Scientist: The binder covers a patch of strands and neighboring loops on a T9SS type A sorting domain-containing protein from Cytophagales.

The target sequence is: MAGASLRVYPNPTPTGQLLLELSGFCTATQLAVLDGLGRVVATKTLPATTGVVTHSLDLPRVATGVYLLRLTKADGAETRRLVRE

The starting minibinder, 94 residues long, is: SEEEYERQLERAERALAQLINVYKIKNFTAKEAVEMFKGQLEFLARRVSPRVLREVIRRYGEKVIEYLRENYPDFKEYEEELREFIEEILRKYQ

Backbone model:
Amino acid sequence: MAGASLRVYPNPTPTGQLLLELSGFCTATQLAVLDGLGRVVATKTLPATTGVVTHSLDLPRVATGVYLLRLTKADGAETRRLVRE
Amino acid sequence: SEEEYERQLERAERALAQLINVYKIKNFTAKEAVEMFKGQLEFLARRVSPRVLREVIRRYGEKVIEYLRENYPDFKEYEEELREFIEEILRKYQ
């Protein structure tokens, strides 16, 4: 599917605050954040959009390290790695 | 100092060994597993000396790749990009 894109910034994030820039996500999206042990530490449902949308995401007060951003939607999944400094 | 190098190397080796243990316990997709490995390398690159980074990749890089190849049927789709990523991170942090 050309046209769907996801940007996540800043990465690394020194504060745990992130912006998710979604383009072409035309179905509802389930977002999960996993820590370095594979545990889910945050979830969010993002509504379908027709344009470019920005969502803020705060990682809870969690340790520095690697996190995985998993987005699941009707037509597939997206994955991004995140670093919390 | 040589003592600090050994401490950093031991911690970095533990981080990658722990990653393999997480793979054994959790049900990641091949893409997710690759992204976790890339993330661990980026995290280490910002925390340890370039000498430690090169050595832990030398000792564990192929071990993690071999594990992914043996246990994730779709890993072949991502192996070239992973190896390119490793080359880039070693170039960036020298």

How do they meet?

Colleague: The target's strands offer hydrophobic V66, L68 and V83 alongside positively charged R70 and R81. The binder's second helix lies across them, while its first helix and the following loop meet the target loop carrying L37 and G38. All structures and binding outcomes here are computed, not measured, with rankings taken from how a model scores the interface.

Scientist: What does the substitution E35Y do?

Colleague: It is computed to be strongly unfavorable. In helix 2, the binder's E35 rests against target T79 and forms a salt bridge with R81. With tyrosine, the model cannot place the binder reliably. Lost charge pairing and added bulk are both plausible causes.

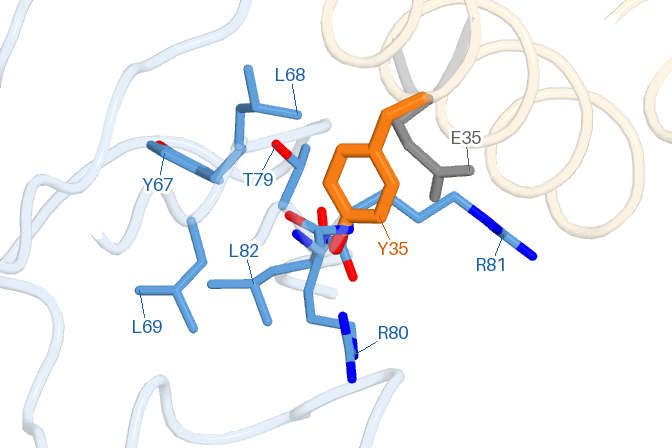
E35Y is overlaid on the earlier pose, with the old side chain gray, the new one orange, and target residues including T79 and R81 blue. Each close-up shows one of several predicted models, with close polar atoms joined by dashes; some don't hold up in repeat predictions, and the text doesn't count them.

Scientist: How does G39E fare?

Colleague: It scores far below the start. This helix 2 glycine only grazes target V66, R81 and V83, and the glutamate candidate has no dependable pose. I infer that there is little room for a side chain, even one whose charge complements R81.

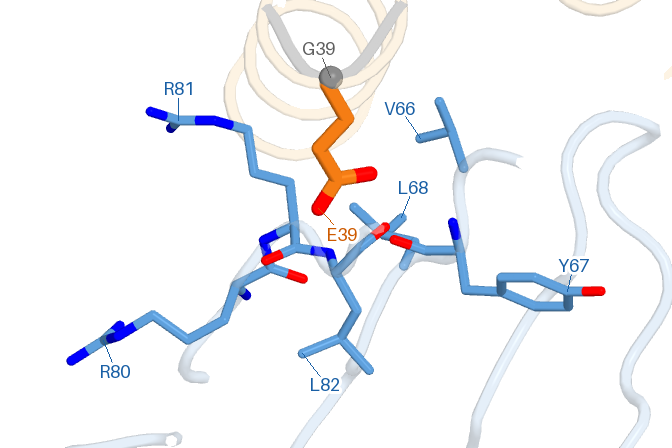
G39E is overlaid on the earlier pose near target V66, L68 and R81.

Scientist: And F43S+R47Q?

Colleague: That is a predicted loss. In helix 2, F43 lies against target T64, G65 and V66, while R47 brushes T64 and E85. Serine scarcely reaches V66, and glutamine makes no lasting contact. Losing the ring's packing is a likely cause, though the two substitutions are not separated.

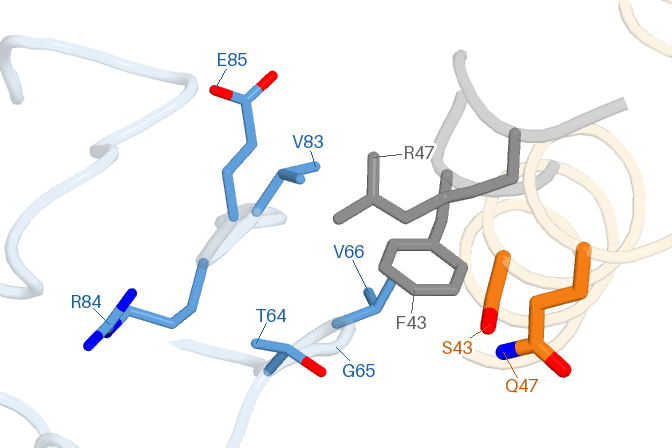
F43S+R47Q is shown with target T64, G65, V66 and E85.

Scientist: What about E32Q+E42S?

Colleague: The pair is far inferior by the score. Both glutamates sit in helix 2: E32 touches target L68 and T79 and pairs with R70, while E42 leans on R81 and pairs with its charge. Neutral replacements cannot form those salt bridges, which may be why the binder's placement becomes uncertain. Neither can be blamed individually.

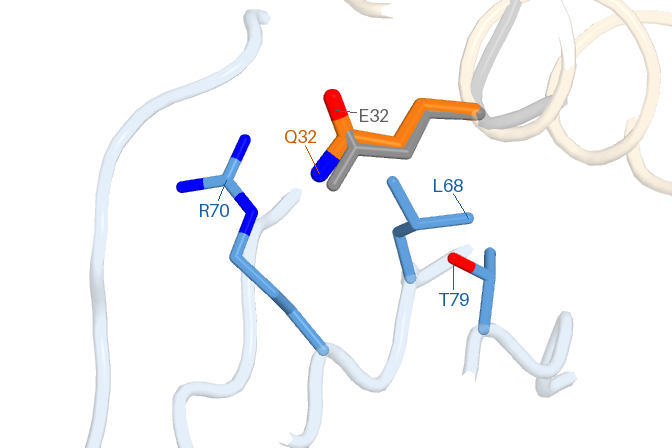
E32Q is overlaid on the earlier pose beside target L68, R70 and T79.

Scientist: What happens with G39L?

Colleague: A large predicted loss follows. Glycine's light contact with target V66, R81 and V83 gives way to an unreliable pose. Leucine should suit the valines chemically, so this result, together with glutamate's, suggests that size is the problem.

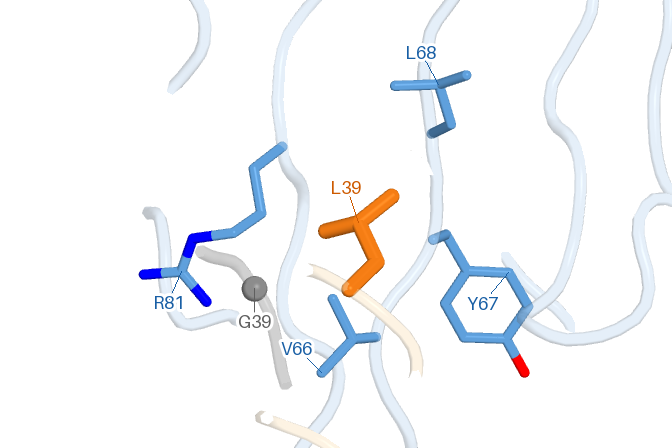
G39L is shown with target V66, Y67, L68 and R81.

Scientist: How does Q40H compare?

Colleague: It scores about level with the start and is not kept. Glutamine and histidine both rest against target V66 from helix 2, so these polar side chains seem to offer similar packing.

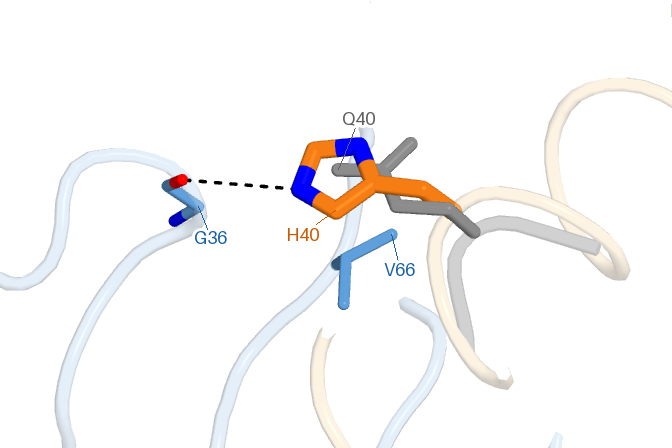
Q40H is shown beside target G36 and V66.

Scientist: And E32Y+G39L?

Colleague: This candidate is computed to be highly unfavorable, and its placement is uncertain. Tyrosine removes the charge that pairs with target R70, while leucine adds bulk where glycine skims V66, R81 and V83. G39L alone already scores very poorly, so we cannot tell what the tyrosine contributes.

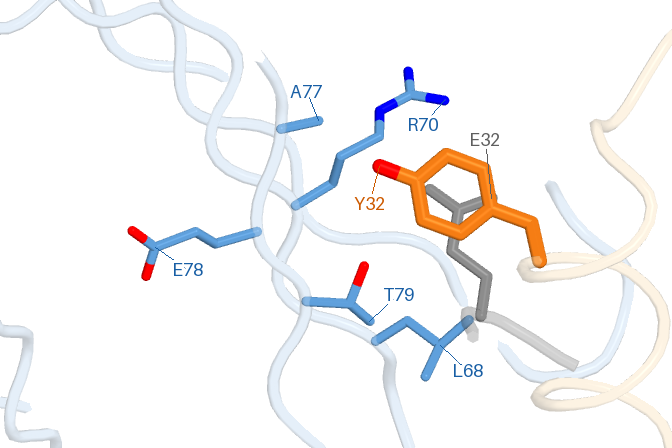
E32Y is shown with target L68, R70 and T79.

Scientist: What does E32K give?

Colleague: It scores far below the start. Lysine puts a positive charge where glutamate meets target L68 and T79 and bridges to R70. No trustworthy pose emerges, but exchanging attraction for repulsion is a reasonable explanation.

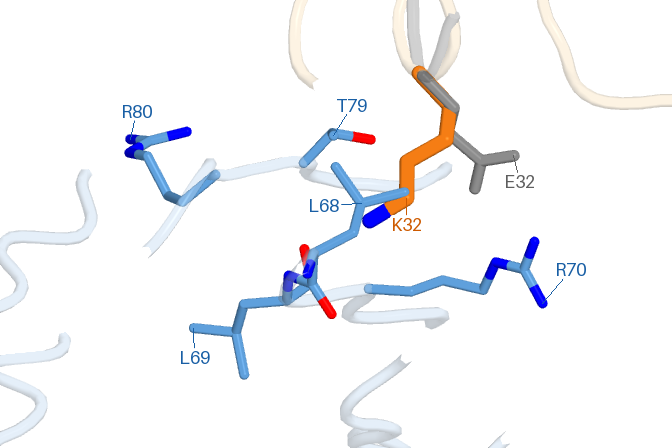
E32K is overlaid on the earlier pose near target L68, R70 and T79.

Scientist: How about F28T+E35Q?

Colleague: The predicted loss is large. The binder's loop residue F28 lies against target G38 and L68, and E35 pairs with target R81. Threonine offers less nonpolar surface and glutamine has no charge. Either or both could explain why the model cannot settle on a pose.

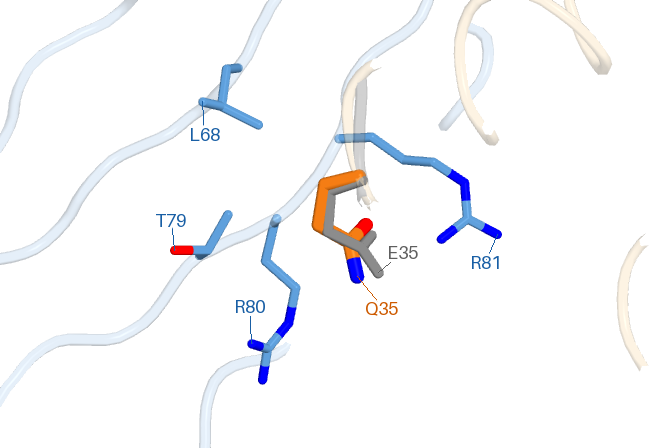
E35Q is overlaid on the earlier pose beside target L68, T79 and R81.

Scientist: What does K26R do?

Colleague: It is computed to be favorable, and this candidate becomes the working design. Lysine in the binder's loop touches target G38. Arginine keeps that contact and adds a hydrogen bond to the backbone of L37. The charge is unchanged, so its longer reach and broad hydrogen-bonding tip probably suit this target loop.

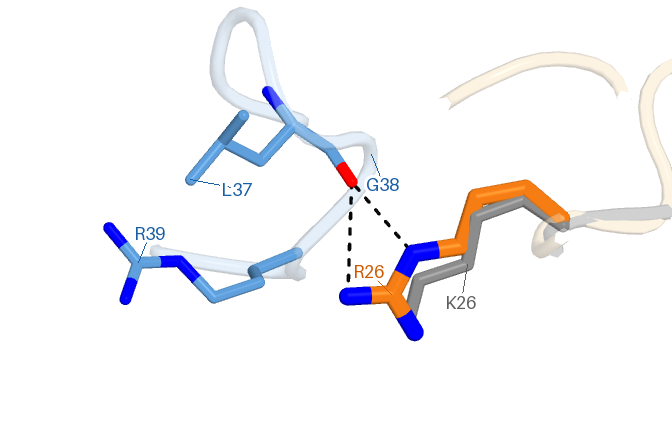
K26R is shown with target L37, G38 and R39.

Scientist: And K38M+R46I?

Colleague: The pair scores above the working design, and both helix 2 substitutions are carried forward with K26R. The binder's K38 puts a positive charge close to target R81, whereas methionine keeps the packing without the repulsion. At 46, arginine touches target P12 and forms a salt bridge with E85, while isoleucine simply rests against E85.

Elsewhere, binder E35 gains a hydrogen bond to the backbone of target R81, and binder F43 gains contact with target V83. Relief of repulsion may let the helix settle better, but neither substitution can take the credit alone.

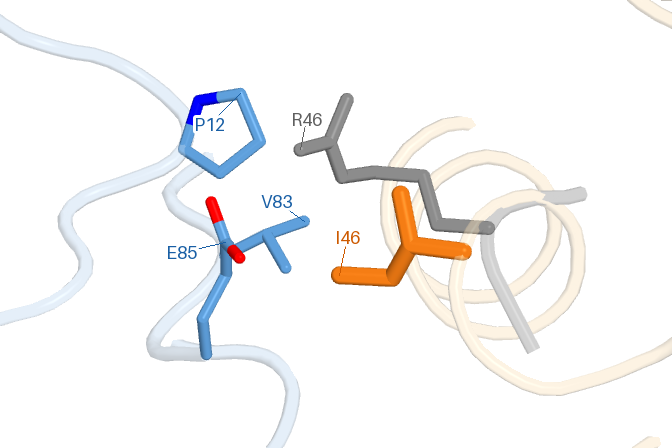
R46I is shown with target P12, V83 and E85.

Scientist: How does F43Y fare?

Colleague: The score is essentially unchanged, so phenylalanine stays. Both rings cover target T64, G65, V66 and V83, and tyrosine adds a hydrogen bond to T64. That bond may only repay the cost of taking its hydroxyl out of water.

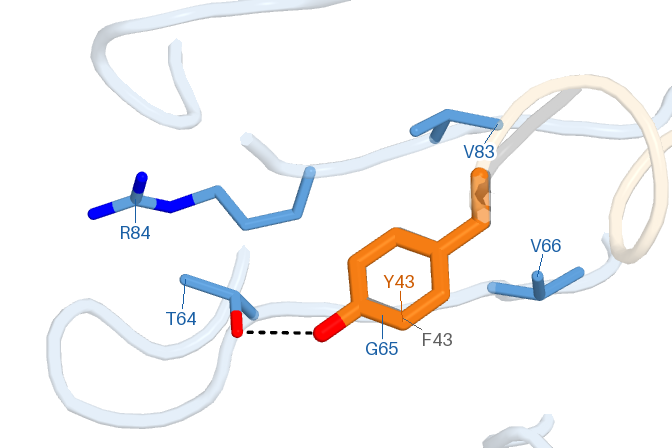
F43Y is shown against target T64, G65, V66 and V83.

Scientist: What about G39D+I46Y?

Colleague: By the score, it is far inferior to the working design. Binder G39 lightly meets target V66, R81 and V83, and binder I46 rests on E85, but the candidate has no reliable pose to compare. Crowding by aspartate would fit the other results at 39, although tyrosine may contribute too.

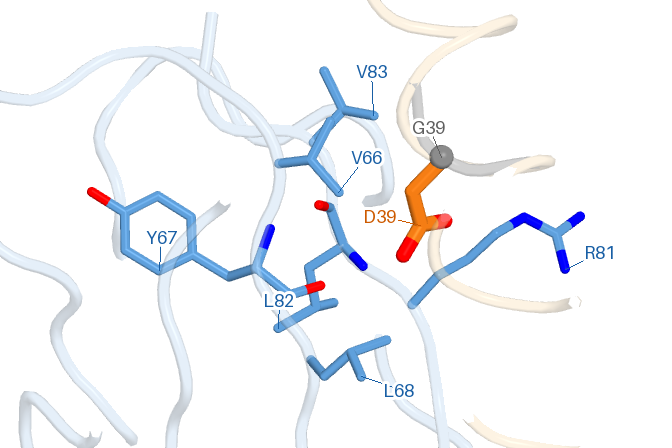
G39D is overlaid on the earlier pose near target V66, R81 and V83.

Scientist: What happens with R26W?

Colleague: It brings a large predicted loss. Like arginine, tryptophan hydrogen-bonds to the backbone of target L37 and touches G38, and it also reaches R39. Nearby, binder F28 trades contact with target G38 for L68. These contacts do not explain so large a drop.

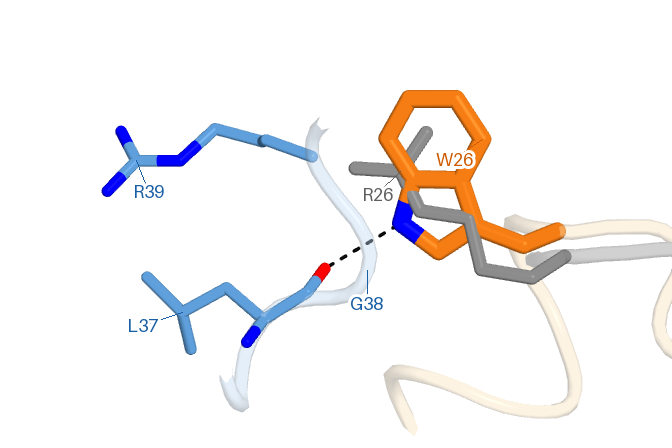
R26W is shown with target L37, G38 and R39.

Scientist: And F28R+E42S?

Colleague: That candidate scores far below the working design. Binder F28 sits against target G38, whereas arginine only skims D35, G36 and G38. Serine at 42 gives up glutamate's packing and salt bridge with target R81, leaving faint contact with R81 and V83. Looser packing at either site could be responsible.

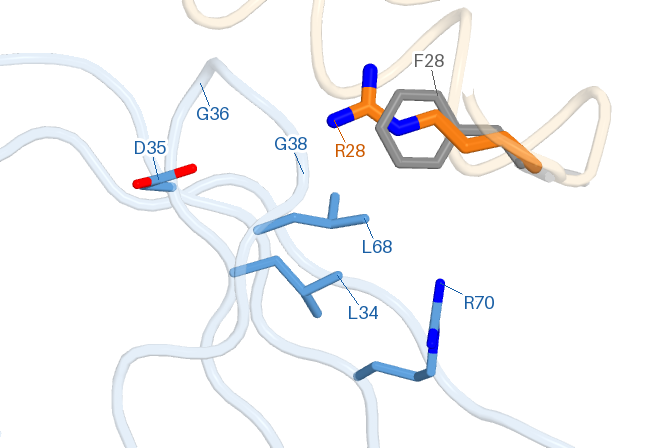
F28R is shown near target D35, G36, G38 and L68.

Scientist: How does E42I compare?

Colleague: It is computed to be roughly neutral and is not kept. Isoleucine loses the salt bridge but still lies against target R81 and also reaches V83, while binder F43 loses contact with target V66. Nonpolar packing seems able to substitute for charge pairing here.

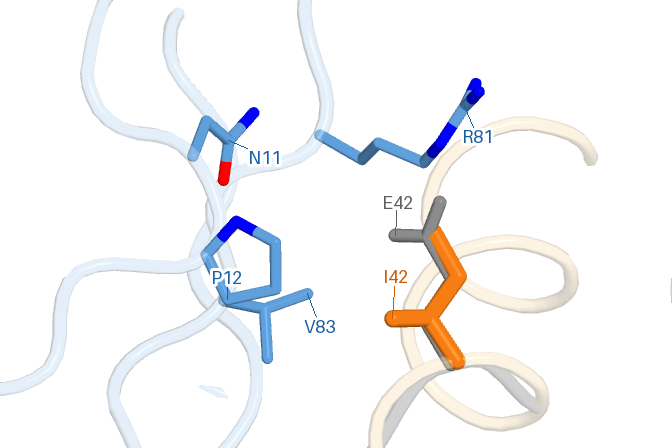
E42I is shown with target N11, P12, R81 and V83.

Scientist: What does E35I do?

Colleague: It is inferior by the score. Isoleucine preserves packing against target T79 and R81 but loses both the salt bridge and the backbone hydrogen bond to R81. Elsewhere, binder F85 gains contact with R81, while binder F28 and E32 lose contact with target G38 and T79, respectively. As with tyrosine, the missing carboxylate probably matters.

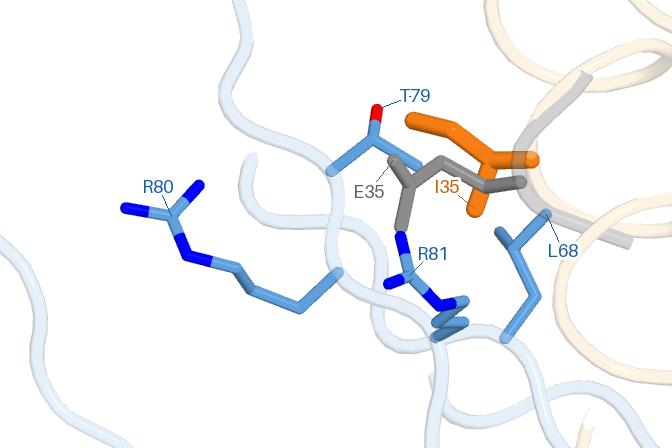
E35I is shown with target L68, T79, R80 and R81.

Scientist: Which design is best overall?

Colleague: The one carrying K26R+K38M+R46I, which scores far above the start and has a confidently predicted interface.

Its sequence is: SEEEYERQLERAERALAQLINVYKIRNFTAKEAVEMFMGQLEFLAIRVSPRVLREVIRRYGEKVIEYLRENYPDFKEYEEELREFIEEILRKYQ

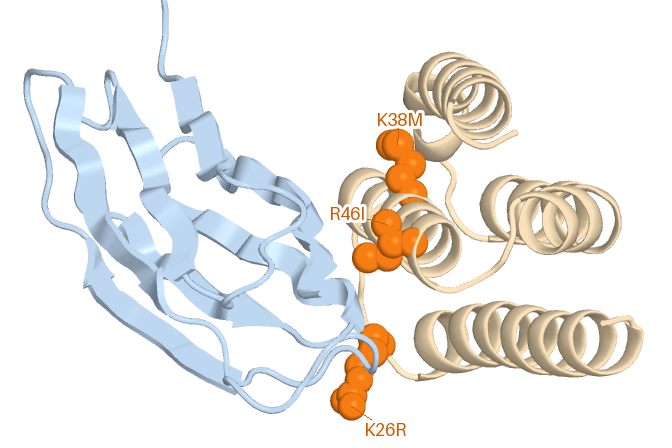
The whole final complex shows the target in pale blue and the binder in pale orange, with the side chains changed by K26R+K38M+R46I as orange spheres.

Scientist: So what does this target want from a binder?

Colleague: The predictions favor a helix lying close against the strands, with glutamates at binder positions 32 and 35 to pair with target R70 and R81. They favor glycine at 39 and an aromatic ring at 43, either phenylalanine or tyrosine, over target T64 to V66 and V83. Methionine at 38 and isoleucine at 46 are favored together over the original positive residues. There is latitude at 40, which accepts glutamine or histidine, and at 42, which accepts glutamate or isoleucine.

Against the target's L37 and G38 loop, the predictions prefer arginine at binder position 26. Phenylalanine at 28 looks worth keeping, though it is only replaced alongside other substitutions. Binder Q18 and V22 also touch target L37, and binder M36 covers target G36, V66 and L68, but their importance is untested.

For predicted binding, avoid adding a side chain at 39, reversing the charge at 32, removing the carboxylate at 35 or placing tryptophan at 26.